The starting design is an 81-residue helical minibinder, and its target is an ESX-1 secretion-associated protein from Streptomyces.

Target sequence: MTNTDPKDLAAQAAEAIRNLNHATQSTKGELTYPGDAYKTVASLKLLTQRLPQSFEQLAGFLEVLATGAVTADYGAPDDHLAEARSGLGSAAIIAETLAGHLDRAHSALAPLGYDTTAEA

Starting binder: SPEAERRAKEIVDEAAPVLIELDFLLAAAAAGLGDQPERIEELFDRAIELLRELASVSGRDFEWLIEALQAKRRVYRRRRQ

This is the structural model for those sequences.
């Protein structure tokens, strides 16, 4: 991938999740065995593990903006920036916890198999 | 160290619900759906305490988030007047 524009990269990630939501519908038949869920959850765990850095780096950029000529349509610009930075910081902490839940789910899936002799 | 990593995970797991409840109560107060000033102040205090402990245990810098939370607390207090 040669696109380095953060807004485009974030939009691509959102589209990939939308496609994942479509692919995992029960009517699609793409989720058949526990191993399918195991591999999918592993990748979602990896995705969430990478989110805190992005949120923290965006919040760092907003700190740079706070020293500039930022304007707001309403309220004080610094109040909006504090809200955005606290939201990104909170999102980073919450994403760390989310990754922990996905790790527990992933670990719970590891020993599962499927009896293929059952009638469909 | 493994012990420090374990403690940091515990602190993160304690902090997440505090931040979630804080944001929920601030949103409710802003929407006129009830204000819980004593609980909101407790949650600000607890969040900042946990972030300082996390910084100490992990060596990570959270002063920027603590400052952002304090600014948000000042906005809340201003709106209550």
């Amino acid at each position: 991938m040669t696109n380095t524009d953060p807004k485009d990269l974030a939009a691509q990630a959102a589209e990939a999740i939308r496609n994942l939501n479509h692919a995992t519908q029960s009517t699609k038949g793409e989720l058949t065995y526990p191993g399918d869920a195991y591999k999918t959850v592993a990748s979602l765990k990896l995705l969430t593990q990478r989110l805190p850095q992005s949120f923290e780096q965006l919040a760092g950029f907003l700190e740079v903006l706070a020293t500039g000529a930022v304007t707001a349509d309403y309220g004080a610009p610094d109040d909006h920036l504090a809200e955005a930075r606290s939201g990104l910081g909170s999102a980073a902490i919450i994403a760390e916890t989310l990754a922990g839940h996905l790790d527990r789910a992933h670990s719970a899936l590891a020993p599962l198999g499927y009896d293929t002799t059952a009638e469909a | 160290s493994p012990e420090a990593e374990r403690r940091a995970k515990e602190i993160v797991d304690e902090a997440a619900p505090v931040l979630i409840e804080l944001d929920f109560l601030l949103a409710a107060a802003a929407a006129g759906l009830g204000d819980q000033p004593e609980r909101i102040e407790e949650l600000f205090d607890r969040a900042i305490e946990l972030l300082r402990e996390l910084a100490s245990v992990s060596g990570r810098d959270f002063e920027w988030l603590i400052e952002a939370l304090q600014a948000k607390r000042r906005v809340y207090r201003r709106r209550r007047q």

Nothing here is measured; every structure and outcome is a computational prediction.

The binder lays its first and third helices against a helical face of the target. From helix 1, Val12, Asp13, Ala16, Leu19 and Ile20 meet the target between Ser90 and Thr97. From helix 3, Trp64, Leu65 and Ala68 gather around target Arg85, Ser86 and Gly89. Binder Arg60 forms salt bridges with target Glu56 and Glu96, Lys72 with target Glu83, and Arg78 with target Asp79.

Do Leu19Asn and Val75Asn help or harm binding? They harm it greatly, the prediction says. Binder Leu19 normally rests on target Ser90 and Ile93, and Val75 on target Asp79. The mutant finds no reliable placement, perhaps because polar amides replace hydrophobic packing poorly. The start remains the running best.

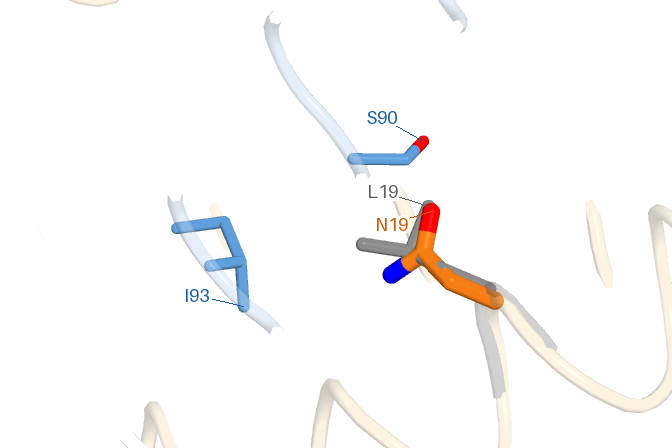
Leu19Asn is overlaid on the earlier pose near target Ser90 and Ile93, with the old side chain gray, the new orange and target residues blue. The close-ups each come from a single predicted structure, whose polar contacts are dashed; the text goes by what most predictions agree on, which may be fewer bonds.

Do Leu19Val, Leu65Ala, Ala68Arg and Arg78Met leave binding better or worse? Far worse, by prediction, with no dependable pose to inspect. The edits shrink both leucines, put a long cation beside target Arg85 and remove the charge that pairs with target Asp79. Any of these could be responsible.

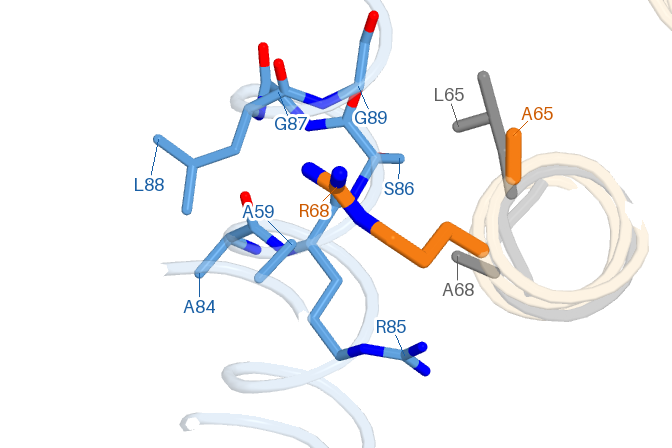
Ala68Arg and Leu65Ala are overlaid on the earlier pose near target Arg85, Ser86 and Gly89.

With Ala16Ile, Leu19His, Arg60Lys and Leu65Asp, would the complex be more or less stable? Much less stable, as modelled, and its arrangement is uncertain. Burying an acid where binder Leu65 covers target Ser86 and Gly89 is plausibly costly, though the other edits also alter contact residues.

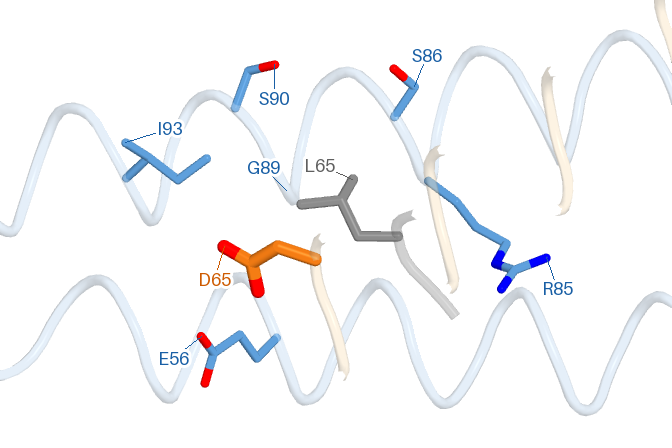
Leu65Asp is shown with target Ser86, Gly89, Ser90 and Ile93.

Do Leu65Phe and Arg77Glu help or harm? They help predicted binding, and this mutant becomes the running best. Binder Phe65 keeps leucine's contacts with target Ser86 and Gly89 and also reaches Ser90. Such small residues leave a shallow surface that may suit a flat ring. Binder position 77 has no lasting contact before or after, so the ring is the likelier cause, though it is not tested alone.

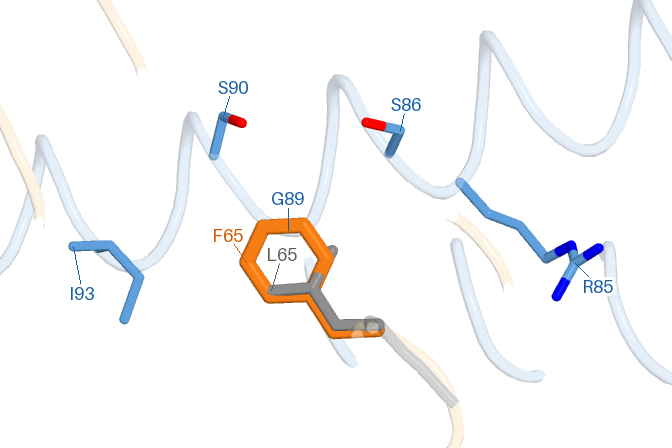
Leu65Phe is shown with target Ser86, Gly89 and Ser90.

Is binding better or worse than the running best with Ala68Val and Lys72Leu? Worse, as computed. Binder Val68 still lies against target Arg85 and Ser86. Leu72 touches target Glu83 but cannot make lysine's salt bridge, and Phe65 comes away from target Ser86. The missing charge pair is a reasonable suspect.

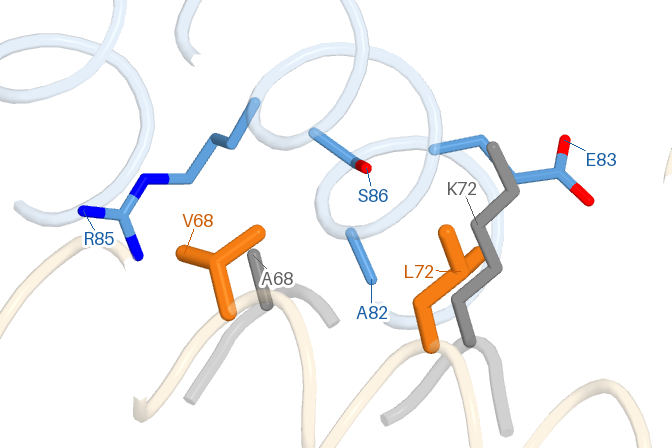
Ala68Val and Lys72Leu appear with target Ala82, Glu83, Arg85 and Ser86.

Would Leu51Met, Arg60Tyr, Asp61Arg and Leu69Gln make the complex more or less stable? Less stable, by prediction. Binder Tyr60 gives up the salt bridge to target Glu96, while Arg61 now pairs with that residue and target Glu56. Met51 settles onto target Ile93 and Gln69 hydrogen-bonds to target Ser86, but binder Leu19 and Ala68 lose their packing against target Ser90 and Ser86, respectively. New contacts evidently need not repay those displaced.

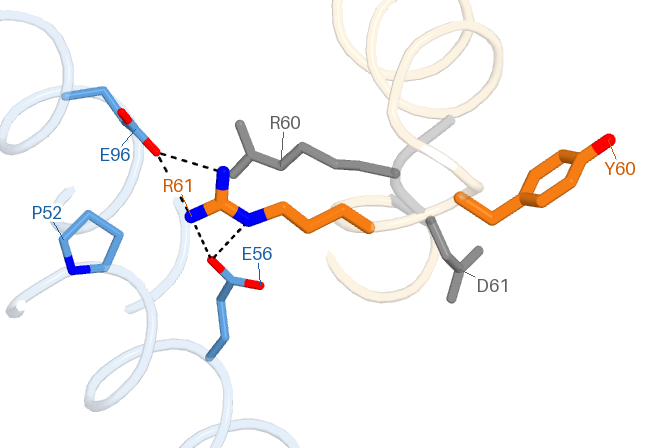
Asp61Arg and Arg60Tyr appear with target Pro52, Glu56 and Glu96.

Do Ala16Met and Phe65Asn help or harm binding? They do severe harm in the model. Binder Met16 leans on target Thr97, which alanine only grazes in the running best. Asn65 hydrogen-bonds to the backbone of target Gly89 but leaves Ser86 and Ser90, and binder Ile20 and Phe62 lose target Ile94 and Ile93. The lost packing probably outweighs the new bond.

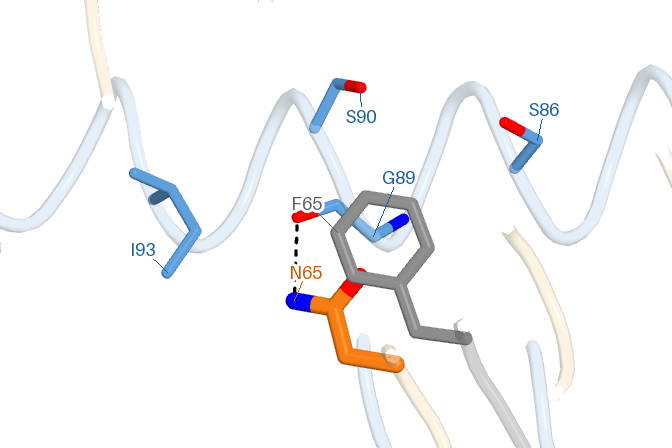
Phe65Asn is shown with target Ser86, Gly89, Ser90 and Ile93.

Do Leu19Val and Phe65Val leave the binder binding better or worse? Worse, as predicted here. Binder Val19 retains target Ser90 and Ile93, while Val65 keeps target Gly89 and trades Ser86 and Ser90 for Ile93. Polar contacts appear elsewhere, including a salt bridge from binder Lys9 to target Asp103. Both edits stay hydrophobic, which suggests that size and shape matter too.

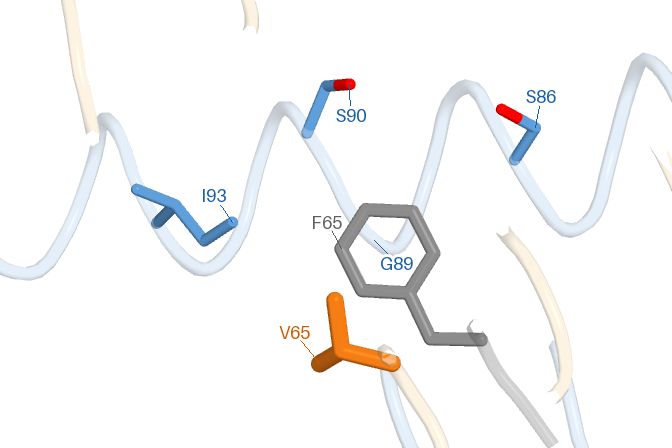
Phe65Val is shown with target Ser86, Gly89, Ser90 and Ile93.

With Phe62Leu and Val75Ile, is the complex more or less stable? More stable, as computed, and both edits enter the running best. Binder Leu62 lacks phenylalanine's contact with target Ile93, and Ile75 sits on target Asp79 just as valine does. These contacts do not explain the gain.

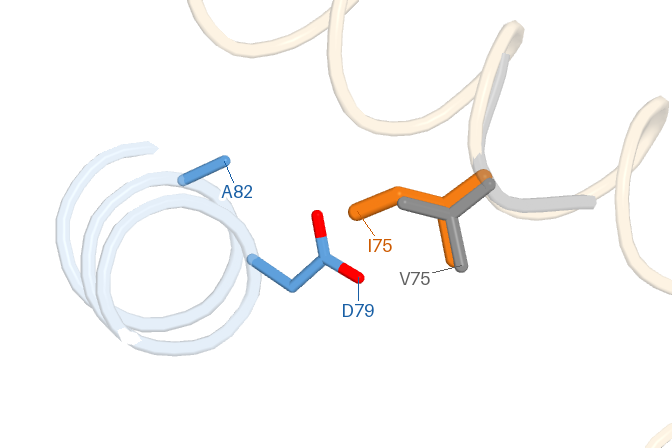
Val75Ile appears with target Asp79 and Ala82.

Do Asp13Asn, Ala16Ile, Ala68Val and Ile75Val help or harm? They harm predicted binding badly, and no convincing pose emerges. The edits alter the side chain that hydrogen-bonds to target Thr97, undo the isoleucine beside target Asp79 and enlarge both alanines. Crowding near target Ile93, Ile94 and Thr97 is possible, but the cause cannot be separated out.

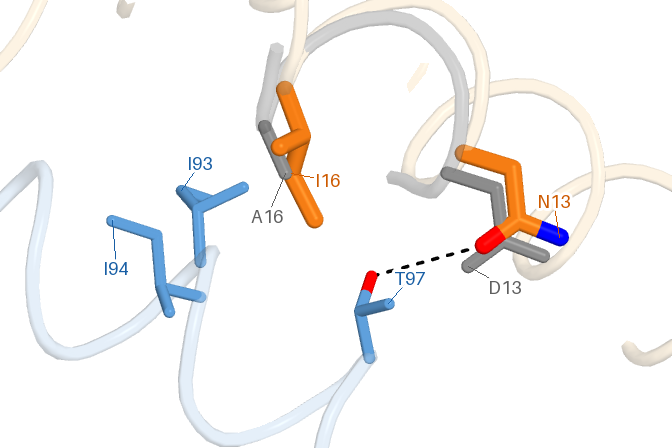
Ala16Ile and Asp13Asn appear with target Ile93, Ile94 and Thr97.

Is binding better or worse with Val12His and Asp13His? Far worse, in the model. Binder His12 keeps valine's contact with target Glu96, adds Ile93 and makes a backbone hydrogen bond to Thr97. His13 presses on target Thr97 without aspartate's hydrogen bond. That loss, or the cost of fitting neighboring polar rings, may account for the drop.

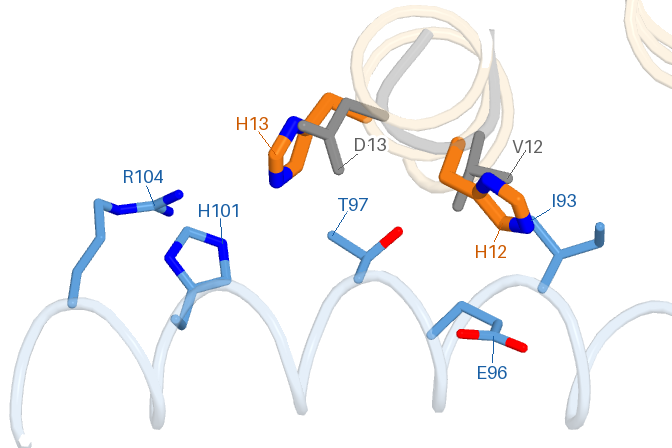
Val12His and Asp13His appear with target Ile93, Glu96 and Thr97.

Would Ala8Ser, Asp23Gly, Ala28Glu and Leu33Glu give a more or less stable complex? More stable, by prediction, so this mutant is the new running best. Of the old residues, only Asp23 brushes the target, at Ser90, and none of the new ones holds a contact. Binder Ala16 does gain packing against target Ile94, so helix 1 may seat better, but no single edit can take the credit.

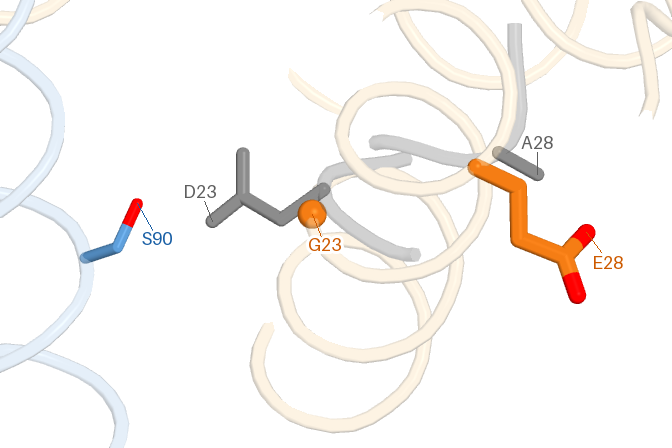
Asp23Gly and Ala28Glu are shown with target Ser90.

Do Arg60Glu and Lys72Thr help or harm binding? They are expected to harm it. Binder position 60 loses its salt bridges to target Glu56 and Glu96 and now holds a negative charge near the latter. Thr72 merely skims target Glu83, lysine's salt-bridge partner. Binder Ile75 gains contact with that glutamate, but this acidic surface seems to prefer positive partners.

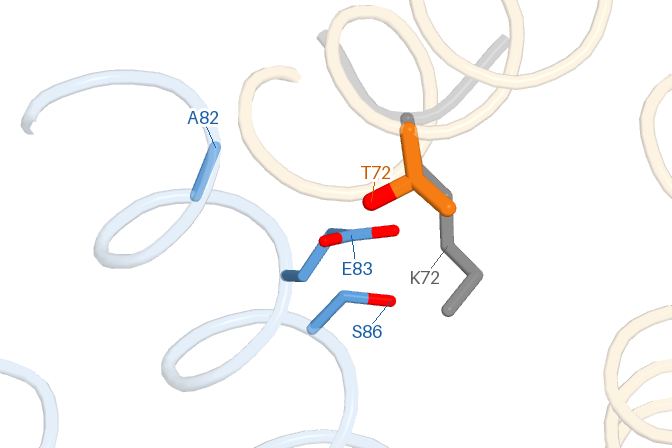
Lys72Thr is shown with target Ala82, Glu83 and Ser86.

Do Trp64His and Arg79Ala leave binding better or worse than the running best? Much worse, as computed. Binder Trp64 spans target Glu56, Ala59 and Gly89, whereas the smaller histidine hydrogen-bonds to target Glu63 and makes a backbone hydrogen bond with Arg85. Binder Arg79 has only a glancing contact with target Glu83 to lose, so the missing tryptophan probably matters more.

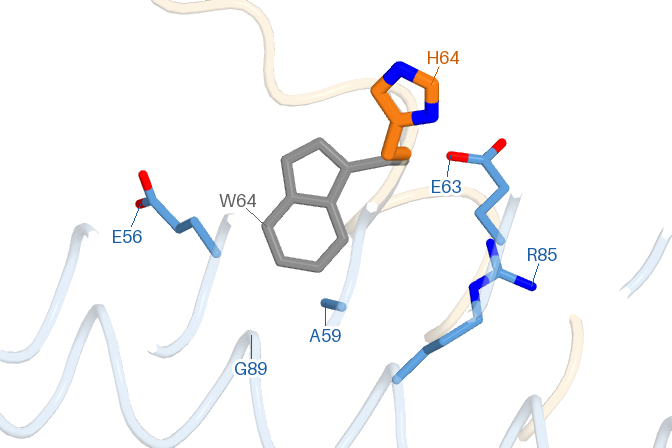
Trp64His appears with target Glu56, Ala59, Glu63, Arg85 and Gly89.

If Val12Asn and Phe65Asn go in, is the complex more or less stable? Far less stable, the prediction says. Binder Asn12 stays on target Glu96 and adds hydrogen bonds to Thr97 and the backbone of Ile93. Asn65 again bonds to the backbone of target Gly89 while abandoning Ser86 and Ser90. Hydrogen bonds partly just replace those made with water, which may be why they fail to compensate.

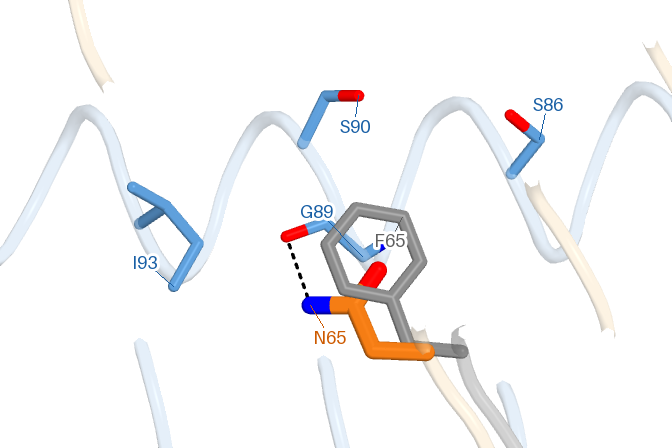
Phe65Asn appears with target Ser86, Gly89, Ser90 and Ile93.

Do Phe65Tyr and Ala71Pro help or harm? They harm modelled binding greatly. Binder Tyr65 preserves the ring's contacts and adds a hydrogen bond to the backbone of target Ser90. Pro71 sits more firmly than alanine on target Ala82, while Lys72 loses packing against target Glu83 and bonds to Ser86. Proline may distort helix 3, though a cost from burying tyrosine's hydroxyl cannot be excluded.

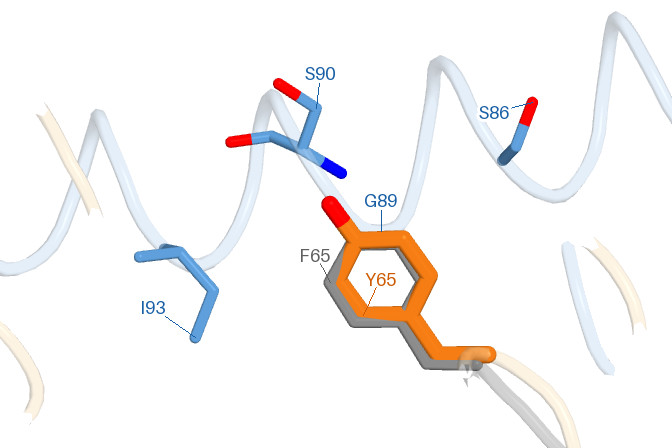
Phe65Tyr is shown with target Ser86, Gly89, Ser90 and Ile93.

The best design overall carries Ala8Ser, Asp23Gly, Ala28Glu, Leu33Glu, Phe62Leu, Leu65Phe, Val75Ile and Arg77Glu. It is predicted to bind far better than the start, with a confidently modelled interface.

Its sequence: SPEAERRSKEIVDEAAPVLIELGFLLAEAAAGEGDQPERIEELFDRAIELLRELASVSGRDLEWFIEALQAKRRIYERRRQ

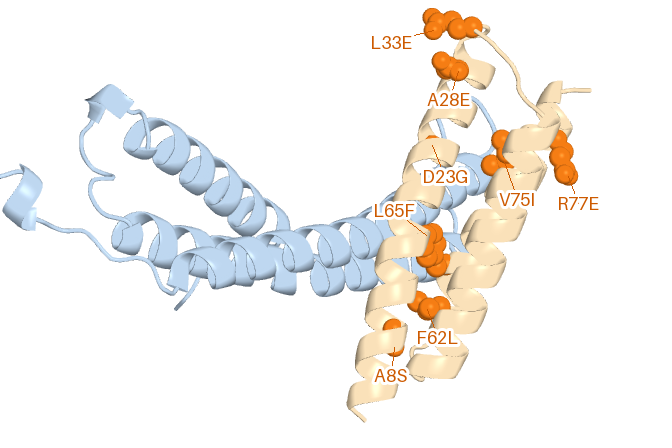
The whole complex shows the target in pale blue, the binder in pale orange and side chains changed from the start as orange spheres.

So what does this target want from a binder? The predictions favor broad aromatic side chains at the center: Trp64 across target Glu56, Ala59 and Gly89, and Phe65 over target Ser86, Gly89 and Ser90. Alongside, they favor hydrophobic Leu19, Ile20 and Leu51 around target Ile93 and Ile94, Val12 on target Glu96, Ile75 on target Asp79, and Asp13 bonded to target Thr97, with small alanines at binder positions 16 and 68. The target's acids are met by positive Arg60, Lys72 and Arg78.

Because every mutant combines edits, these preferences remain inferences. With that caution, the predictions favor avoiding smaller or polar replacements at binder positions 19, 64 and 65, loss of positive charge at 60 and 72, proline within helix 3, and hydrogen bonds bought at the expense of packing.